The target is a thioredoxin domain-containing protein from Acidobacteriota.

Target sequence: MRAFLVTALLAATLPGLAAPPDAKAPQTGPYDPARDSFKDLEAAKAEAARSGRRILLIVGGNWCPWCHRLHGLFAADAELAGLRDRAFVTVPVDFSKAHRNEAFLAQFPKVPGYPHLFVLDAAGKLLHSQDTGVLEQDKGYDRAKIAAFIEAWKPKA

Starting minibinder sequence: QDPVIARVRAIFDAFFATVPEPDDQEIWLLIFALSEQVPDPKDAQKLRQLLRAVLARHVEEGLPTETLRRLFGEAIEEFARYRAAQ

Computed backbone of the complex, before any changes:
């Protein structure tokens, strides 16, 4: 009820953009509240070790408009997505009302906003916590800053 | 009388009247909703920066809702001064 009222208020006040997701309705996007993030991380560690990559956790949710903007940047830019995927096994980590992921997220620093990026080595050790707010440009993400982040945190040769 | 600031204040007041004890997701959505009222992209980014600084403090300290509301209100007034100076 409360989440529906907040969504309805925000939808009524944001003409000219896609309405914010209705918290009661199913939301589509790169996050799946039904997934087990512990199992996903274990699979990512195995794949990262096999392929010589690191792990990129992307914490957010399908309710999160900036999360869709970040996903959309990679979906529209195959070269940038290639840079990301050569460096990282990417794991979306859901944080939503249906799945707050509290036990999983407790092993990492507090998240100041969404989306948030954690870079792990193949053993799952935290190497870097990245606030994506500093990667914004205007109402999107700065491609050069995203590419520089990937370059800075990719596996060392 | 800045009509962008008037809309931002109106949404801010309506939010806290509707959601007196917001959770982290609702607070983030408020920041998004307020900044999206601002047509100029650089001004919108400025408002997001001011509001996110308050959110970062809340995440670190666990601020009471009334303190959080007051600090967000101060950030909006700082944004109003920033726009007046353009």
């Amino acid at each position: 009820m409360r989440a529906f009222l907040v969504t309805a208020l925000l939808a009524a006040t944001l003409p000219g953009l896609a309405a914010p997701p209705d918290a009661k309705a199913p939301q589509t996007g790169p996050y799946d509240p039904a997934r087990d993030s512990f199992k996903d991380l274990e699979a990512a560690k195995a794949e990262a070790a096999r392929s010589g990559r690191r792990i990129l956790l992307i914490v957010g949710g399908n309710w999160c408009p900036w999360c869709h903007r970040l996903h959309g940047l990679f979906a529209a830019d195959a070269e940038l997505a290639g840079l990301r995927d050569r460096a990282f096994v990417t794991v979306p980590v859901d944080f939503s009302k249906a799945h707050r992921n509290e036990a999983f997220l407790a092993q990492f620093p507090k998240v100041p906003g969404y989306p948030h990026l954690f870079v792990l080595d193949a053993a799952g050790k935290l190497l870097h916590s990245q606030d994506t707010g500093v990667l914004e440009q205007d109402k999107g993400y700065d491609r050069a800053k995203i590419a520089a982040f990937i370059e800075a945190w990719k596996p060392k040769a | 009388q800045d009509p962008v600031i008037a809309r931002v204040r109106a949404i801010f007041d309506a939010f806290f009247a509707t959601v007196p004890e917001p959770d982290d997701q609702e607070i983030w959505l408020l920041i998004f909703a307020l900044s999206e009222q601002v047509p100029d992209p650089k001004d919108a980014q400025k408002l997001r920066q001011l509001l996110r600084a308050v959110l970062a403090r809340h995440v670190e300290e666990g601020l009471p809702t009334e303190t959080l509301r007051r600090l967000f209100g101060e950030a909006i007034e700082e944004f109003a001064r920033y726009r007046a100076a353009q």

Every structure and outcome here is computed, and no binding has been measured.

## Round 1: F15L/A44L

The binder's F15, in helix 1, rests against the target's L9, while A44, in helix 3, only grazes the target's K139. With F15L/A44L, predicted affinity decreases sharply, and the binder cannot be placed reliably. Lost aromatic packing at 15 or crowding at 44 could be responsible, but the pair cannot be separated.

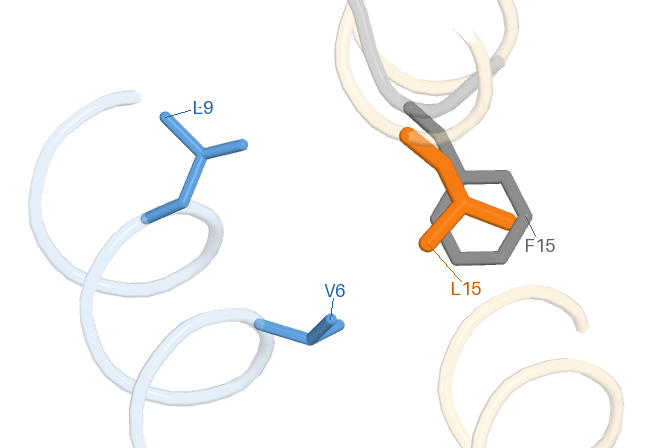
F15L near the target's V6 and L9, with the old side chain gray, the new one orange and target residues blue. The close-ups each come from a single predicted structure, whose polar contacts are dashed; a bond that most other predictions lack is treated as absent in the text.

## Round 2: E26Q/L29M

Both swaps fall in helix 2. E26 forms salt bridges with the target's R2 and K97 and touches its V6, while L29 lies against the target's L10 and W63. The pair ranks lower. Q26 holds no steady contact, M29 trades L10 for the target's P65, and the binder shifts, losing contacts with the target's T13 and L14. Either swap might cause this slippage.

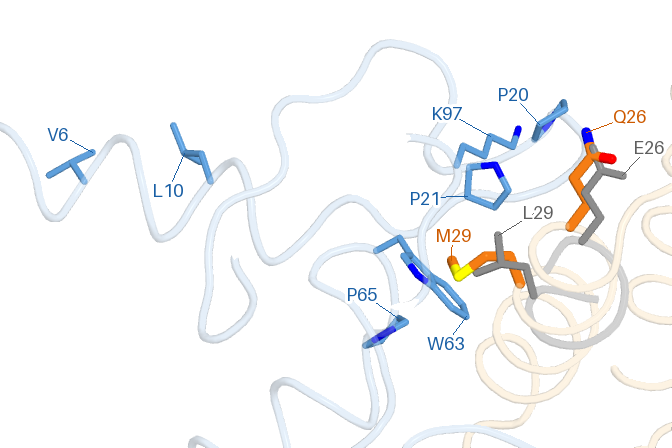
E26Q/L29M with the target's V6, L10, W63, P65 and K97.

## Round 3: Q25E

Q25, in helix 2, hydrogen-bonds to the target's W63 and packs against both W63 and K97. The modelled interaction gets weaker with Q25E. Glutamate keeps the W63 packing and gains a salt bridge to K97, but loses the hydrogen bond. The binder's D23 and E26 already pair with K97, so another acid probably adds little.

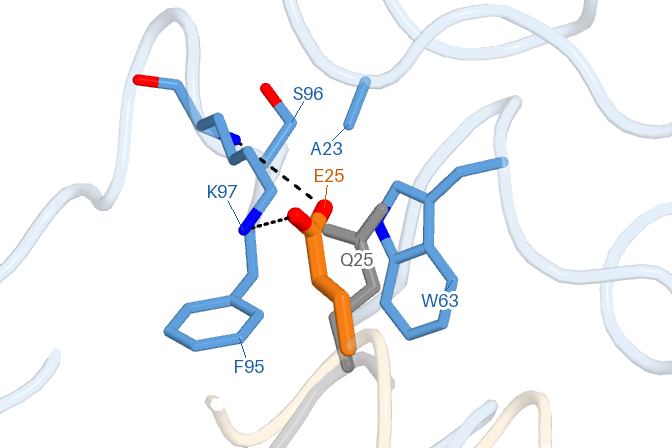
Q25E beside the target's W63, F95 and K97.

## Round 4: L29F

L29F puts an aromatic ring where leucine meets the target's L10 and W63. The design ranks far lower. F29 keeps both partners and also reaches the target's P20 and P21, so extra contacts are no guarantee of a better fit. The rigid ring may be too bulky for this site.

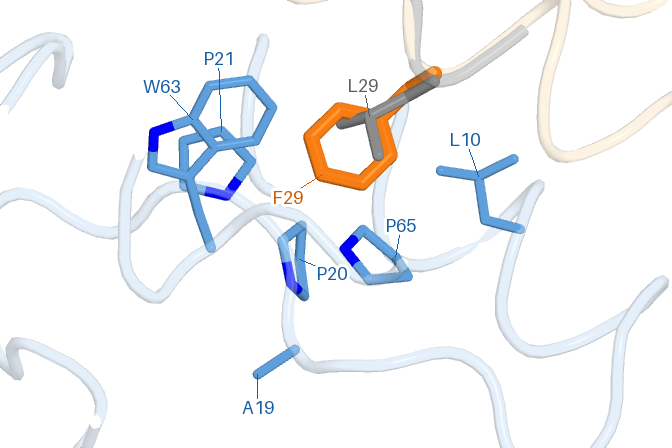
L29F among the target's L10, P20, P21 and W63.

## Round 5: E26K

E26K reverses the charge that pairs with the target's R2 and K97. This is predicted to impair binding severely, and no dependable arrangement of the complex emerges. Repulsion is the likely reason, since lysine would face two positive side chains.

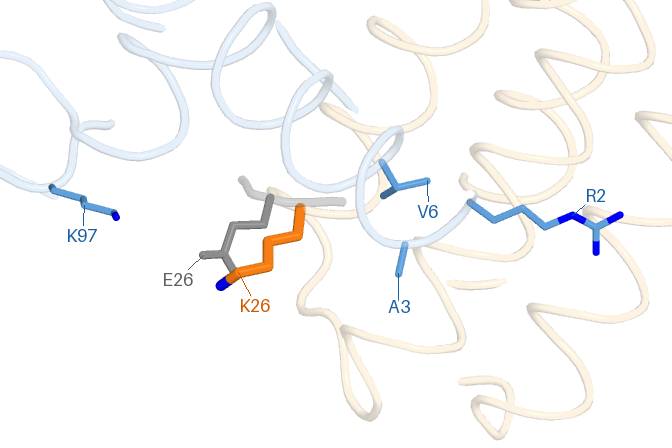
E26K with the target's R2, V6 and K97.

## Round 6: W28D

W28, in helix 2, spreads across the target's W63, G113 and Y114 and hydrogen-bonds to the Y114 backbone. Predicted affinity increases with W28D, which becomes the working design. D28 touches only W63, and the binder also loses contacts with the target's V6, L10 and L14. These losses do not explain the gain, though a smaller, polar side chain may sit more easily against these target loops.

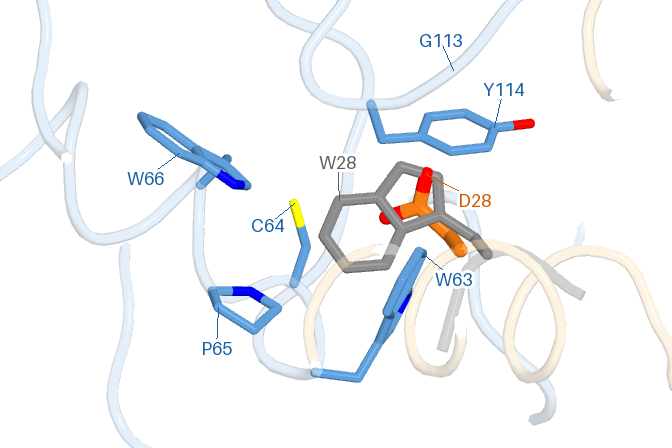
W28D near the target's W63, G113 and Y114.

## Round 7: F32Q

In the working design, F32 of helix 2 leans on the target's P65. F32Q makes the modelled interaction much weaker, leaving the binder's placement uncertain. Aromatic rings pack well against proline, and a polar glutamine probably cannot cover this hydrophobic surface in the same way.

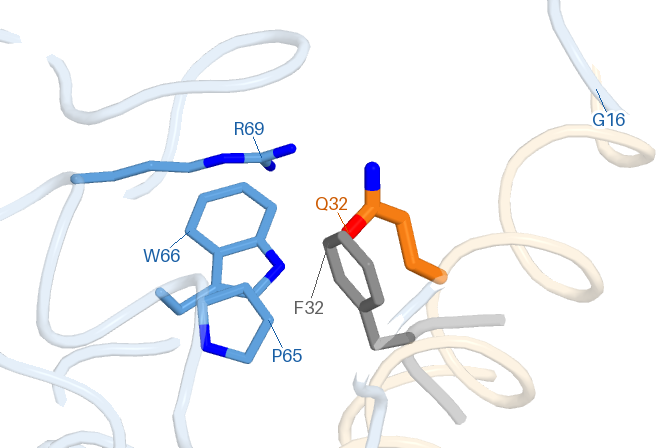
F32Q beside the target's P65, W66 and R69.

## Round 8: T18E

T18, in helix 1, has no consistent target partner at this stage. T18E leaves predicted affinity about the same and is not kept. E18 merely brushes the target's L5, suggesting that this position is peripheral enough to tolerate a charge.

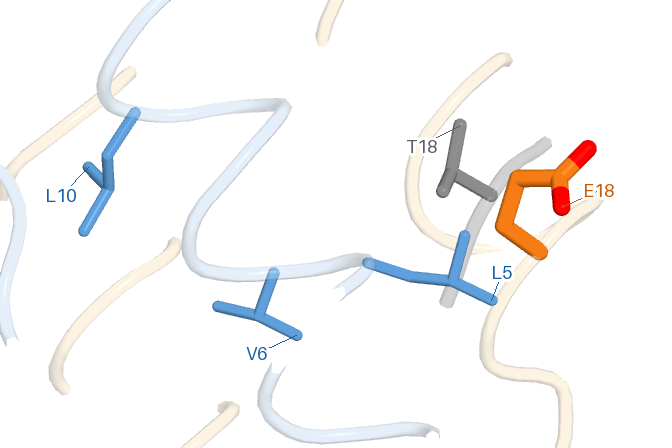
T18E with the target's L5, V6 and L10.

## Round 9: D28E/L29I

D28 touches the target's W63, and L29 now contacts its W63 and P65. Together, the swaps are predicted to improve binding, and both enter the working design.

The longer E28 reaches the target's Y114 and hydrogen-bonds to its backbone, while I29 adds the target's V6, L9 and L10. The binder shifts, bringing its F32 against the target's L14, W66 and R69, although its R48 and R52 each lose a polar contact. Broader hydrophobic packing plausibly outweighs those losses, but neither swap can take the credit alone.

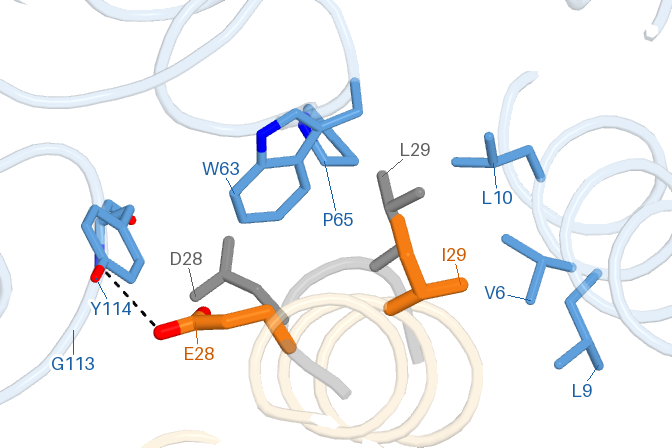
D28E/L29I among the target's V6, L9, L10, W63, P65 and Y114.

## Round 10: K42M

K42, in helix 3, makes only glancing contact with the target's D138. With K42M, the design ranks far lower. Methionine touches D138 just as lightly, while the binder's I29 and A33 lose the target's L9. The local contacts do not account for so large a drop, though longer-range attraction between lysine and this acidic loop may matter.

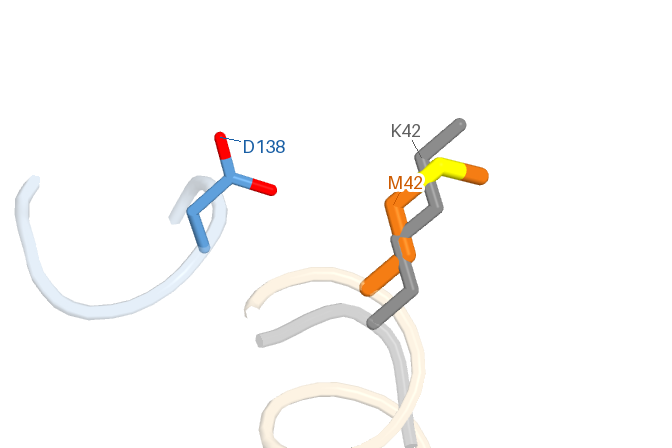
K42M near the target's D138.

## Round 11: D24Q/I29L

D24, in helix 2, touches the target's F95 and forms a salt bridge with its R100. I29 contacts the target's V6, L9, L10, W63 and P65. The modelled interaction is essentially unchanged by D24Q/I29L, and the working design stays.

Q24 instead hydrogen-bonds to the target's V111 backbone and packs against its Y114. L29 gives up V6 and L9, while the binder's R48 and R52 recover their polar contacts. Gains and losses may simply cancel.

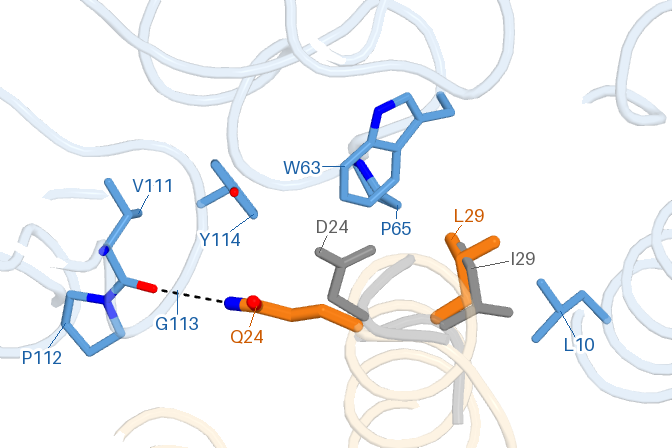
D24Q/I29L with the target's L10, W63, P65, V111 and Y114.

## Round 12: I11R

I11, in helix 1, is only just in contact with the target's L9. Predicted affinity decreases steeply with I11R, and the prediction no longer settles on a credible complex. So light a contact cannot explain this. Arginine may be unwelcome beside the target's hydrophobic helix, or isoleucine may help hold the binder's own helices together.

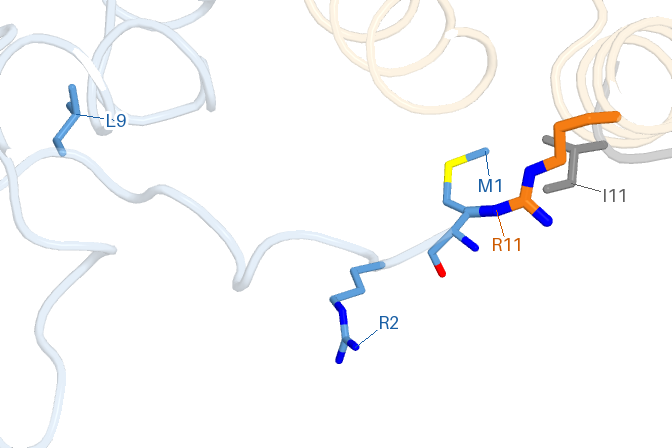
I11R near the target's M1, R2 and L9.

## Round 13: L55K

L55, in helix 3, skims the target's P112 and G113. The modelled interaction gets stronger with L55K, and the swap is carried forward. K55 hydrogen-bonds to the P112 backbone. Elsewhere, the target's R100 switches its salt bridge from the binder's D24 to D23, and D24 gains packing and a hydrogen bond with the target's Y114. Lysine likely suits this loop because it can donate a hydrogen bond to a backbone carbonyl, which leucine's side chain cannot.

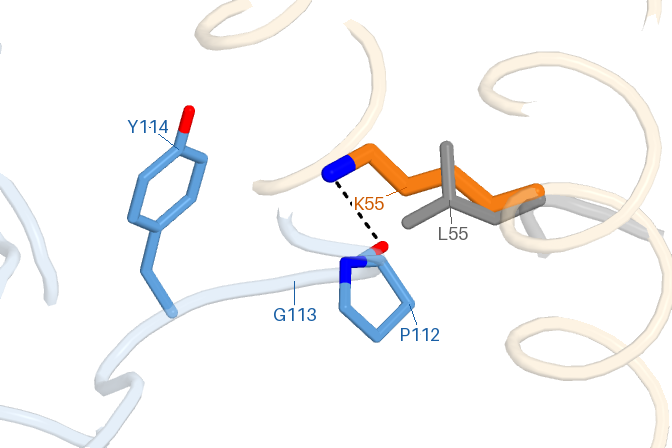
L55K beside the target's P112, G113 and Y114.

## Round 14: E28D

E28 contacts the target's W63, G113 and Y114 and hydrogen-bonds to the Y114 backbone. Shortening it to aspartate leaves the ranking about level, so E28 stays. D28 retains the W63 contact and the hydrogen bond, and either acid seems adequate. This hints that the extra length was not the main benefit in round 9, although the surrounding design has since changed.

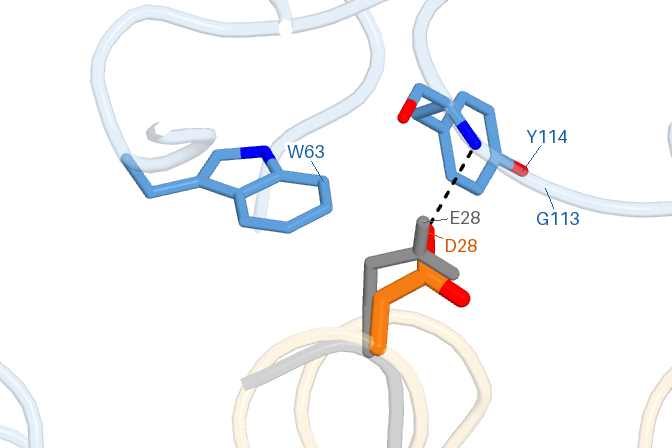
E28D with the target's W63, G113 and Y114.

## Round 15: E26Q

E26 again pairs with the target's R2 and K97 and touches its V6, and this time E26Q comes alone. Predicted affinity holds roughly steady, and the swap is not adopted. Q26 scarcely reaches K97, and the binder's E21 and D23 lose their polar contacts too. The salt bridges therefore look dispensable here, and the lysine in round 5 probably did harm through repulsion. L29M becomes the likelier cause of round 2's decline, though that was a different background.

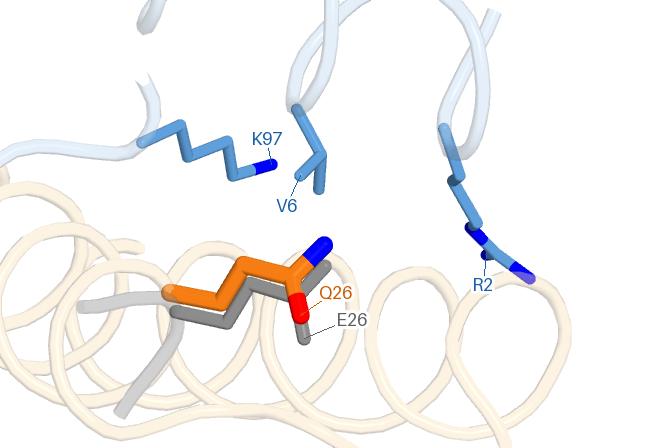
E26Q near the target's R2, V6 and K97.

## Round 16: V19A/P41D

V19, in a binder loop, lightly touches the target's R2 and L5, while P41, in helix 3, sits against the target's D138. The pair ranks about the same and is set aside. A19 still grazes R2, and D41 stays against D138 despite their like charges. The binder's Q45 gains a hydrogen bond to the target's E136, which may offset that repulsion and a few lost packing contacts.

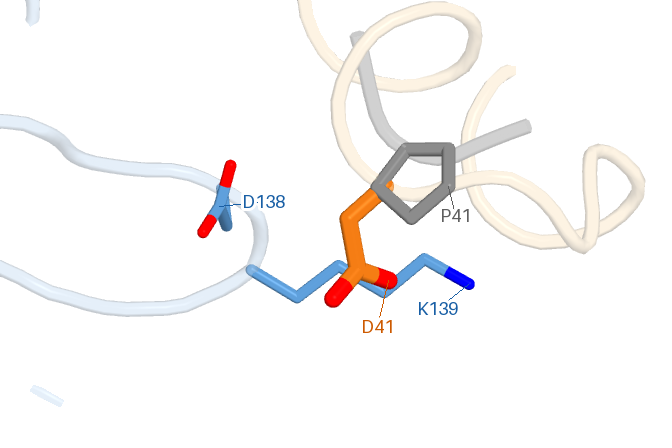
P41D beside the target's D138 and K139.

## Round 17: E21S/Q45D

The binder's loop residue E21 hydrogen-bonds through its backbone to the target's R2. Q45, in helix 3, packs against the target's Q137 and D138 and hydrogen-bonds to the D138 backbone. E21S/Q45D is predicted to impair binding, so neither swap is kept. S21 preserves the backbone bond, whereas D45 loses glutamine's contacts and brings a negative charge close to the target's E136. That makes Q45D the more plausible cause, although it is not tested alone.

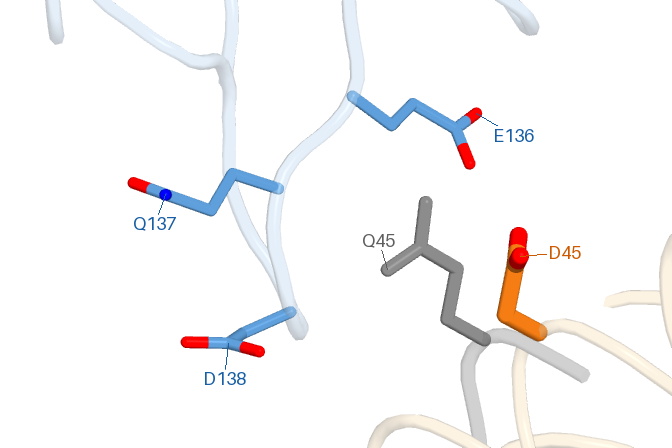
Q45D with the target's E136, Q137 and D138.

## What this target wants from a binder

The best design is the one from round 13, carrying W28E/L29I/L55K relative to the start. It ranks far higher than the starting design, and its interface is predicted with confidence.

Final sequence: QDPVIARVRAIFDAFFATVPEPDDQEIEILIFALSEQVPDPKDAQKLRQLLRAVKARHVEEGLPTETLRRLFGEAIEEFARYRAAQ

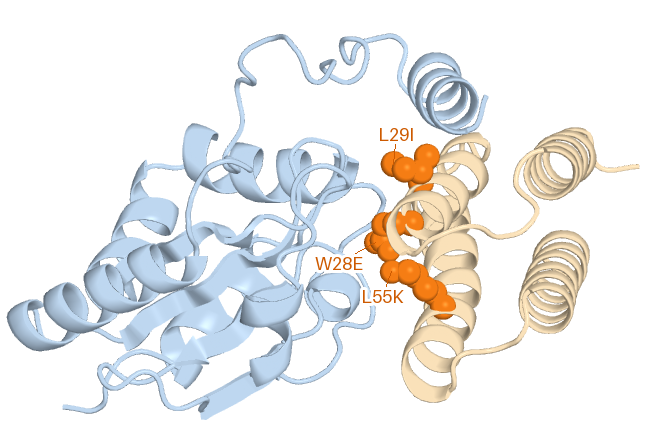
The final complex, with the target pale blue, the binder pale orange and side chains that differ from the start as orange spheres.

The predictions favor a hydrophobic center on binder helix 2. Position 29 suits isoleucine or leucine against the target's L10 and W63, and position 32 suits phenylalanine over the target's P65 and W66. In helix 1, I11 and F15 are best left hydrophobic and intact, though the evidence for F15 comes from a paired swap.

Around that center, the predictions favor polar side chains: glutamine at 25 beside the target's W63, either acid at 28 near its Y114, and lysine at 55 for its P112 backbone. Position 26 accepts glutamate or, in the best design, glutamine. Facing the target's acidic loop at E136 to D138, helix 3 does best keeping K42 and probably Q45, while R48 supplies a salt bridge.

The changes to avoid, by these predictions, are a positive charge at 11 or 26, an acid at 25 and probably 45, a bulky aromatic at 28 or 29, glutamine at 32 and methionine at 42. Positions 18, 19 and 41 appear more forgiving.